The target is an integrase zinc-binding domain-containing protein from Nostocales.

Target sequence: MSEQHLEVLSIKRSHDSSDGSLLQFLREHEKKISGRGLTKIVLNTLRTYWWPNVLKRQGADKNTLEIAVMYSVSHLEIQISLLKHLLK

Starting binder sequence: EEELEDEDQEIPNPSDLEGWQRFFVRSNLLFMRIKRKEAGPLSPEVIEAYERNKEKFADVLKRIAQ

Predicted complex (target, then binder):
Amino acid sequence: MSEQHLEVLSIKRSHDSSDGSLLQFLREHEKKISGRGLTKIVLNTLRTYWWPNVLKRQGADKNTLEIAVMYSVSHLEIQISLLKHLLK
Amino acid sequence: EEELEDEDQEIPNPSDLEGWQRFFVRSNLLFMRIKRKEAGPLSPEVIEAYERNKEKFADVLKRIAQ
Repeated sequence: MSEQHLEVLSIKRSHDSSDGSLLQFLREHEKKISGRGLTKIVLNTLRTYWWPNVLKRQGADKNTLEIAVMYSVSHLEIQISLLKHLLK
Repeated sequence: EEELEDEDQEIPNPSDLEGWQRFFVRSNLLFMRIKRKEAGPLSPEVIEAYERNKEKFADVLKRIAQ
């Protein structure tokens, strides 16, 4: 049985800071949906932004890379619309 | 509005094209649900952007499946 090695991301910010407000916002929404911490929202954000680059670095074949890139591009186009709506 | 139950947090295997479509839908519904709770009903522009991009992504998956 091999020993499991985990990658960890730890983010700590003051409750009074702008970053702290962001983390509180995300935690509140994650709690309402799943009762878990920030993991789902944070990972989905990071995947959308960076996963295609990870696959490219790993030498993914053309079809795999296309799926990942188009997933991210399509996801981001929806996010642009969501952000623009905030100004209305 | 249906509650999303998502116990899967991993990116689908490259060959699991149906998994990719589900992953796209679940992820976008999560972000759109947050927006709806914060600012009220989604605008027609947002809904159209979602439907357009869901179709674009599905078309990519169909081409790869052929």

Every structure here, and every gain, loss or tie in binding, is computed rather than measured.

## Trial 1: Glu45 and Val60

Think of glutamate 45 to glycine with valine 60 to phenylalanine as a predicted upgrade to binding. Binder Val60 touches only target Met70, while the larger ring also reaches Glu66 and Ile67. That extra coverage may outweigh the salt bridge to target Lys88 that leaves with Glu45, though neither mutation is tested alone. This design becomes the incumbent, the best so far and the base for the next trial.

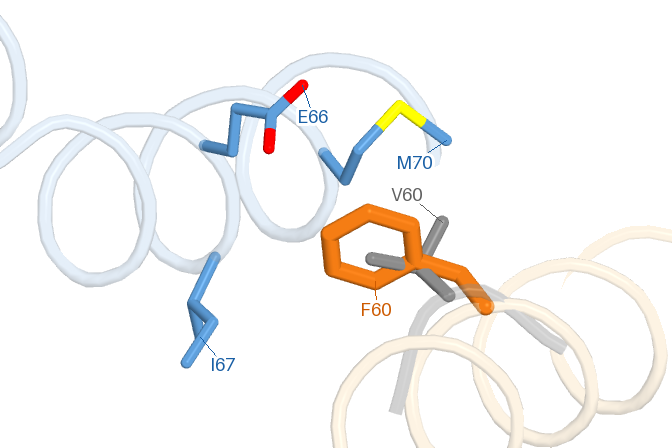
Valine 60 to phenylalanine, with the old side chain gray, the new one orange, and target Glu66, Ile67 and Met70 blue. Here and below, any dashes link polar atoms that lie close in one sampled model; the discussion ignores those that don't recur across predictions.

## Trial 2: Asn28, Met32 and Ser43

Next come asparagine 28 to threonine, methionine 32 to phenylalanine and serine 43 to glutamine. Predicted affinity: worsened. In the incumbent, Asn28 hydrogen-bonds to target His75 and Met32 rests against target Leu82. The mutant cannot be placed reliably on the target, so its contacts are unknown.

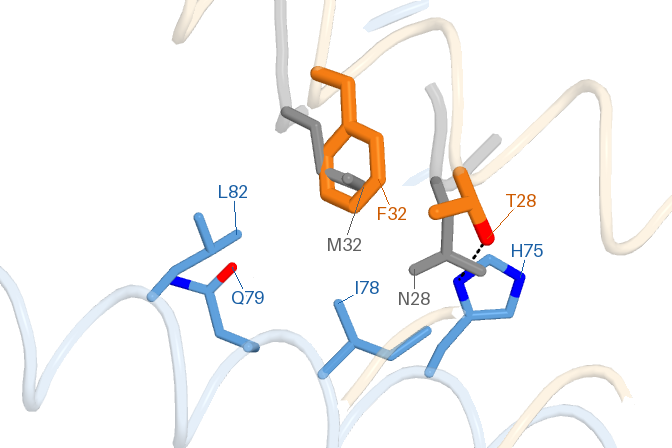
Asparagine 28 to threonine and methionine 32 to phenylalanine, near target His75, Ile78 and Leu82.

## Trial 3: Lys35, Glu55 and Phe60

With lysine 35 to tyrosine, glutamate 55 to lysine and phenylalanine 60 back to valine, the binder is predicted to outbind the incumbent by far. On the binder's first helix, Tyr35 keeps lysine's contacts with target Leu82 and Leu86, adds Leu83 and hydrogen-bonds to Gln79. A hydroxyl-tipped ring suits such a greasy patch with a polar edge. Tyr35 is the likeliest contributor, though unproven, since position 55 makes no lasting contact and Val60 gives up target Ile67. All three mutations carry forward into the new incumbent.

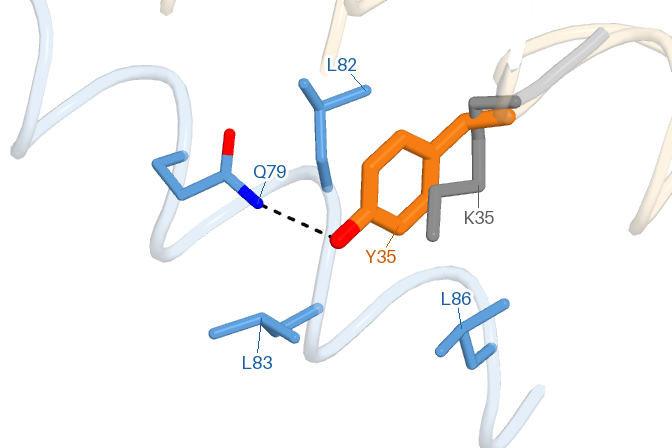
Lysine 35 to tyrosine, beside target Gln79, Leu82, Leu83 and Leu86.

## Trial 4: Glu1, Glu3 and Pro41

Here's what glutamate 1 to leucine, glutamate 3 to methionine and proline 41 to asparagine do: they sharply lower predicted affinity. Binder Leu1 and Met3 do not settle on the target, and a backbone hydrogen bond to target His85 merely moves from binder Gly40 to Asn41. The contacts don't explain the drop, though losing proline may loosen the loop.

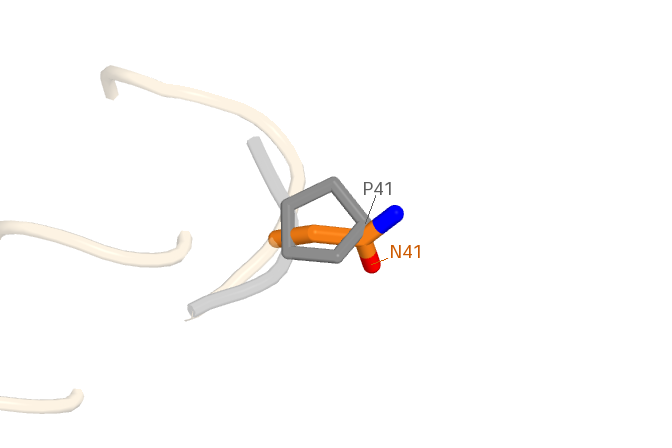
Proline 41 to asparagine, with no target residue near enough to draw.

## Trial 5: Phe31, Ile34 and Tyr35

If I had to sum up the prediction for phenylalanine 31 to leucine, isoleucine 34 to phenylalanine and tyrosine 35 to valine, it'd be "much worse." In the incumbent, Phe31 lies against target Asn44, Thr45 and His75, and Ile34 against target Phe25, His29 and Ile41. Resizing both along with Tyr35 may spoil the first helix's fit, but the modelled complex is too uncertain to show how.

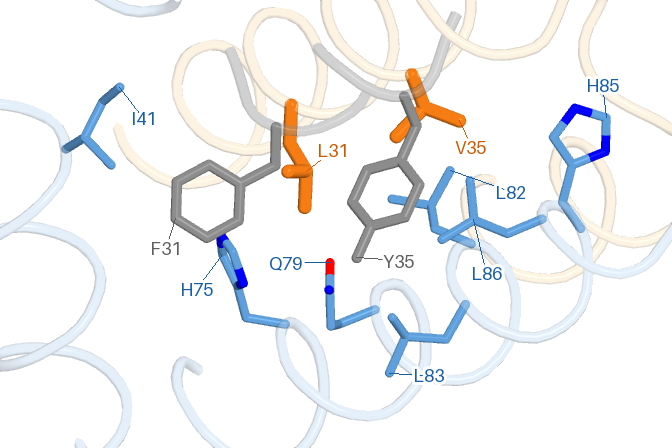
Phenylalanine 31 to leucine and tyrosine 35 to valine, near target Ile41, His75, Gln79 and Leu82.

## Trial 6: Asp8, Glu38 and Leu61

The short version for aspartate 8 to tryptophan, glutamate 38 to leucine and leucine 61 to isoleucine: worse predicted binding. Binder Trp8 trades a salt bridge with target Arg36 for contact with Lys40, Leu43 and Arg47. Leu38 loses the hydrogen bond to target His29, while Ile61 still meets target Ile67. The added hydrophobic surface apparently fails to repay the lost polar bonds.

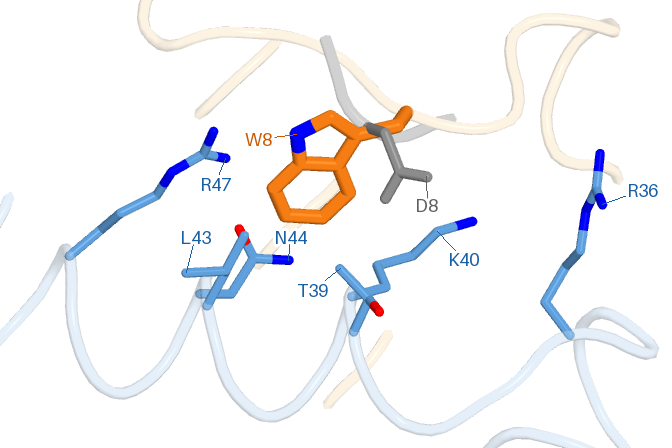
Aspartate 8 to tryptophan, near target Arg36, Lys40, Leu43 and Arg47.

## Trial 7: Trp20 and Asn28

Think of tryptophan 20 to tyrosine with asparagine 28 to histidine as a large predicted downgrade. The smaller Tyr20 keeps target Ile67 but loses Tyr71. His28 stays against target His75 and Ile78 without asparagine's hydrogen bond, and binder Phe24 loses touch with both. Either mutation could be unseating the first helix.

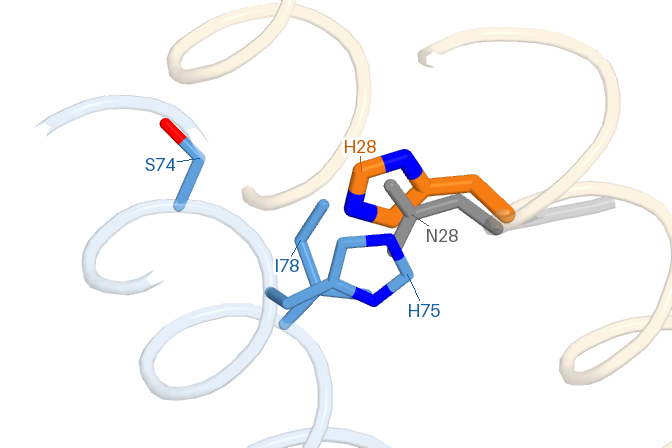
Asparagine 28 to histidine, beside target Ser74, His75 and Ile78.

## Trial 8: Leu30, Gly45 and Lys56

Now come leucine 30 to phenylalanine, glycine 45 to serine and lysine 56 to tryptophan. Predicted affinity: greatly worsened. Despite its size, binder Phe30 loses target Ile33. On the second helix, Trp56 still touches target Met70 but has no charge to continue the salt bridge with Glu77. A new hydrogen bond from Ser45 to target Lys88 seems too little compensation.

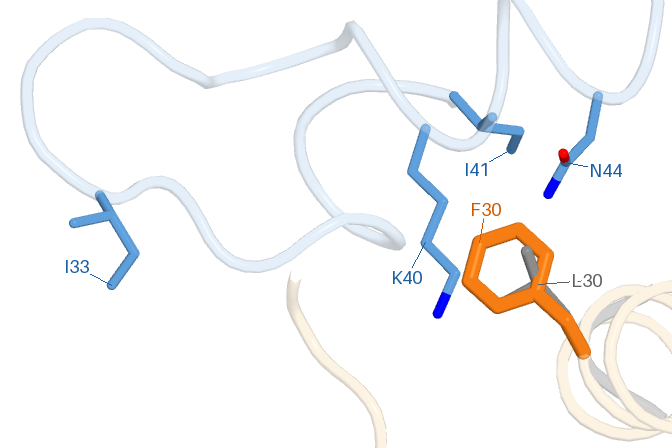
Leucine 30 to phenylalanine, near target Ile33, Lys40, Ile41 and Asn44.

## Trial 9: Leu30, Ala39 and Pro41

With leucine 30 to glutamine, alanine 39 to leucine and proline 41 to glutamine in place, the binder is predicted to fall far short of the incumbent. Gln30 exchanges target Ile33 for a hydrogen bond to Asn44, Leu39 leans on target His85 and Leu86, and Gln41 makes a backbone hydrogen bond to that histidine. Meanwhile binder Tyr35 loses target Gln79, a reminder that local gains can accompany losses elsewhere.

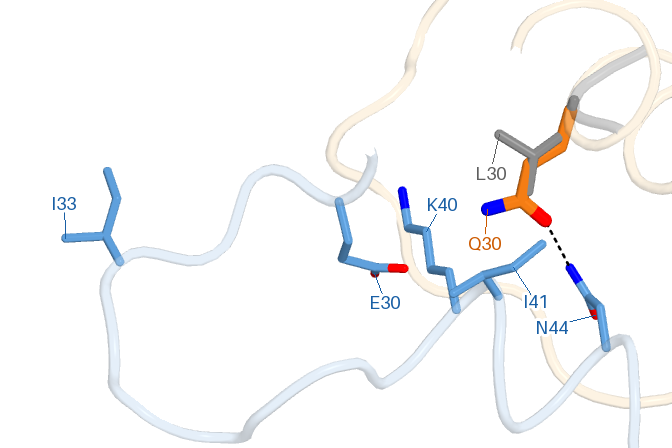
Leucine 30 to glutamine, near target Ile33, Lys40, Ile41 and Asn44.

## Trial 10: Glu7, Phe57 and Ile64

Here's what glutamate 7 to leucine, phenylalanine 57 to tryptophan and isoleucine 64 to valine do: they cut computed affinity steeply. Leu7 settles against target Lys40, and Trp57 and Val64 keep their predecessors' partners. However, binder Lys56 loses target Met70 and binder Val60 loses target Glu66, so the bulkier ring may be nudging the second helix.

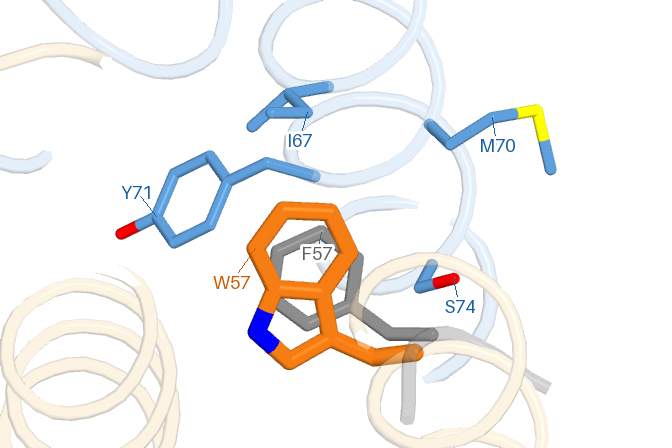
Phenylalanine 57 to tryptophan, beside target Ile67, Met70, Tyr71 and Ser74.

## Trial 11: Glu1 and Glu10

In a word, the prediction for glutamate 1 to aspartate with glutamate 10 to lysine is "neutral." Binder position 1 has no stable partner, and position 10 only grazes target Arg47 with either charge. Such loose contact probably makes the reversal cheap. The incumbent stays.

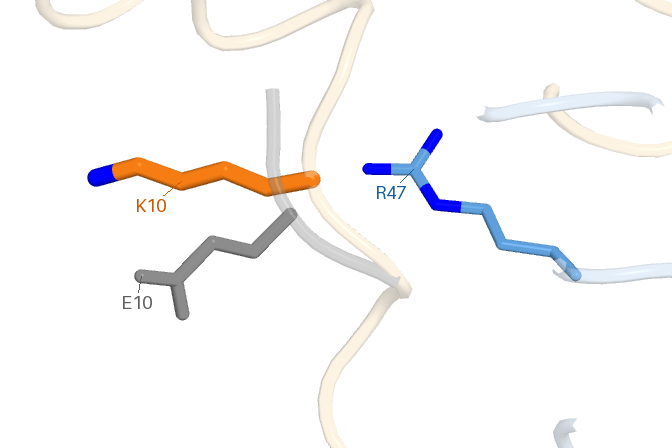
Glutamate 10 to lysine, near target Arg47.

## Trial 12: Phe24 and Val60

The short version for phenylalanine 24 to methionine with valine 60 to methionine: weaker binding is expected. Binder Phe24 spans target Tyr71, Ser74, His75 and Ile78, whereas Met24 retains only Tyr71. Met60 adds target Ile67, so losing the broad, flat ring at 24 is the more plausible cause.

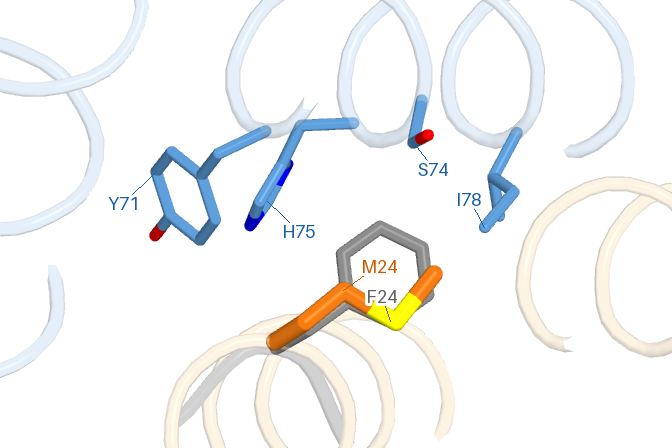
Phenylalanine 24 to methionine, beside target Tyr71, Ser74, His75 and Ile78.

## Trial 13: Glu1, Lys56 and Phe57

Think of glutamate 1 to glutamine, lysine 56 to leucine and phenylalanine 57 to tryptophan as a major downgrade to modelled binding. Binder position 1 remains unengaged, and Trp57 keeps the same target neighbours. Leu56 abandons both target Met70 and the Glu77 salt bridge. Lysine probably suits this spot because it offers a greasy stem and a charged tip.

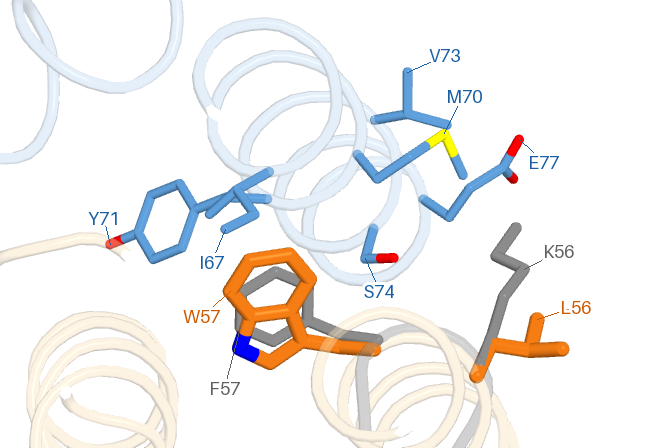
Lysine 56 to leucine and phenylalanine 57 to tryptophan, near target Ile67, Met70, Tyr71 and Glu77.

## Trial 14: Glu7, Asp8 and Leu30

The mutations are glutamate 7 to phenylalanine, aspartate 8 to alanine and leucine 30 to lysine. Predicted affinity: worsened. Phe7 only brushes target Lys40, Ala8 forfeits the salt bridge to target Arg36, and Lys30 keeps only target Ile41. Removing two acids and adding a base is probably a poor match for this positively charged region.

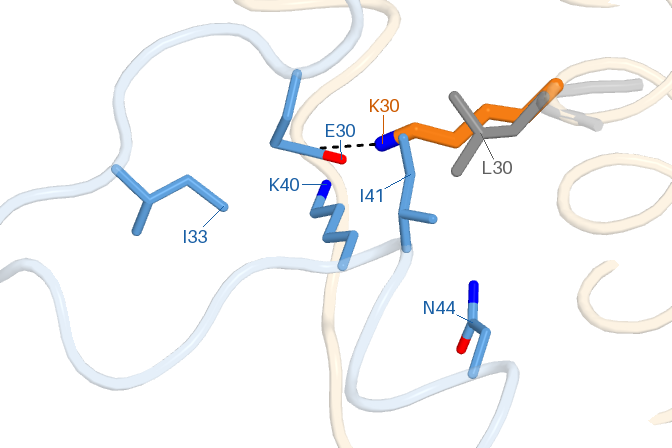
Leucine 30 to lysine, near target Glu30, Ile33, Lys40 and Ile41.

## Trial 15: Ile11 and Leu30

With isoleucine 11 to aspartate and leucine 30 to aspartate in place, the binder is predicted to roughly match the incumbent. Asp11 loses target Trp51 and only skims Arg47, while Asp30 swaps leucine's hydrophobic contacts for a salt bridge with target Lys40. Binder Pro12 and Trp20 pick up target Trp51, which may help balance the exchange. Neither mutation is kept.

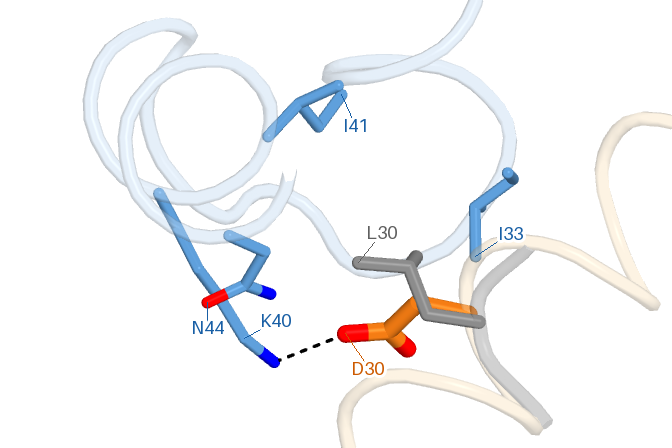
Leucine 30 to aspartate, near target Ile33, Lys40, Ile41 and Asn44.

## Trial 16: Ser43, Ala49 and Phe57

Here's what serine 43 to valine, alanine 49 to valine and phenylalanine 57 to leucine do: they greatly reduce predicted affinity. The valines sit more snugly against target His85 and Ile78, respectively. Leu57, however, keeps target Met70 while losing Ile67 and Tyr71, suggesting that it underfills the ring's space.

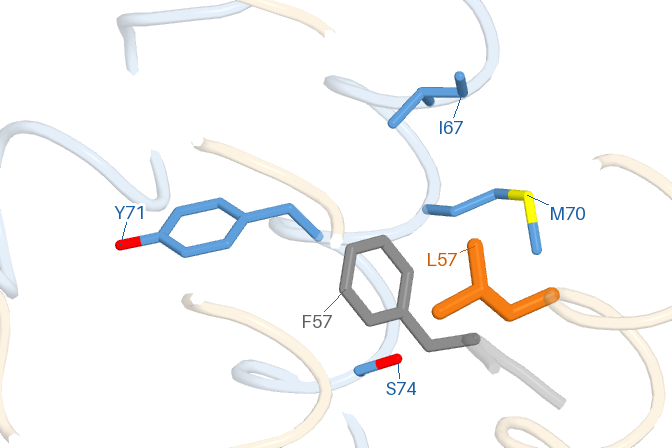
Phenylalanine 57 to leucine, beside target Ile67, Met70, Tyr71 and Ser74.

## Trial 17: Met32, Asn53 and Phe57

If I had to sum up methionine 32 to phenylalanine, asparagine 53 to arginine and phenylalanine 57 to isoleucine, it'd be "far worse" for predicted binding. Phe32 adds target Ile78, and Arg53 gains a hydrogen bond to target Ser74 and a salt bridge with Glu77. Yet Ile57 hardly reaches the target, and binder Ser27 shifts its hydrogen bond from target His75 to Asn44. The missing ring may outweigh the gains.

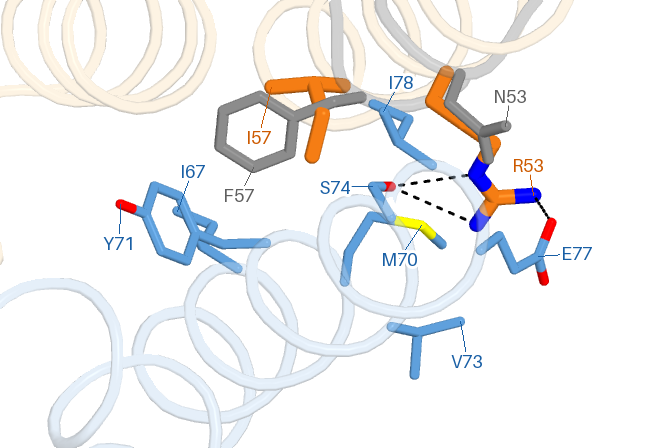
Asparagine 53 to arginine and phenylalanine 57 to isoleucine, near target Met70, Tyr71, Ser74 and Glu77.

## Trial 18: Ile34 and Val46

The short version for isoleucine 34 to lysine with valine 46 to glutamate: much weaker predicted binding. In the incumbent, Ile34 nestles against target Phe25, His29 and Ile41, and Val46 against target Ser81, Leu82 and His85. Burying charges there is probably costly, but the mutant yields no trustworthy arrangement to inspect.

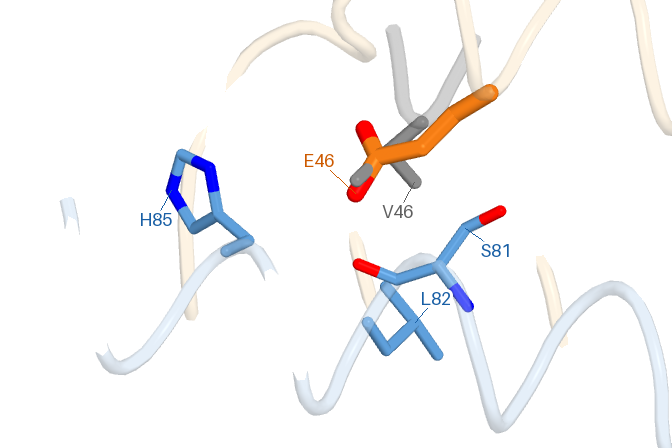
Valine 46 to glutamate, beside target Ser81, Leu82 and His85.

## What the target wants

The best design comes from trial 3 and is predicted to bind far better than the start. It carries lysine 35 to tyrosine, glutamate 45 to glycine and glutamate 55 to lysine.

Final binder sequence: EEELEDEDQEIPNPSDLEGWQRFFVRSNLLFMRIYRKEAGPLSPGVIEAYERNKKKFADVLKRIAQ

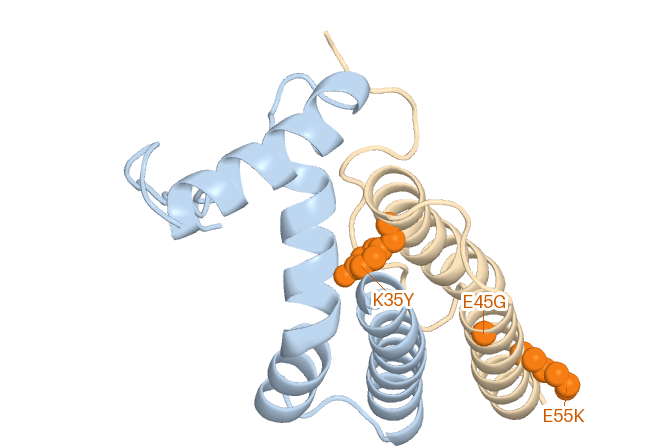
The final complex, with the target pale blue, the binder pale orange and the side chains that differ from the start as orange spheres.

Because every trial combines mutations, preferences at single positions are inferences. The predictions favor two binder helices laying mostly hydrophobic side chains along target residues Asn63 to Leu86. On the first helix, that means aromatic Trp20, Phe24 and Phe31, with Tyr35 covering the target's leucines and bonding to its Gln79, while Ile34 reaches the patch around target Phe25. On the second, it means a compact Val46 and phenylalanine at 57, where both larger and smaller replacements appear only in much poorer designs.

Around this core, the predictions favor matched polar partners: binder Asp8 with target Arg36, Asn28 with target His75, Glu38 with target His29, and Lys56 with target Glu77. Binder positions 1 and 10 tolerate some change, as do 11 and 30 when both become aspartate. The predictions argue against charges at binder positions 34 and 46, added positive charge facing target Arg36 and Lys40, replacing binder Pro41, and trading those polar pairs for hydrophobic bulk.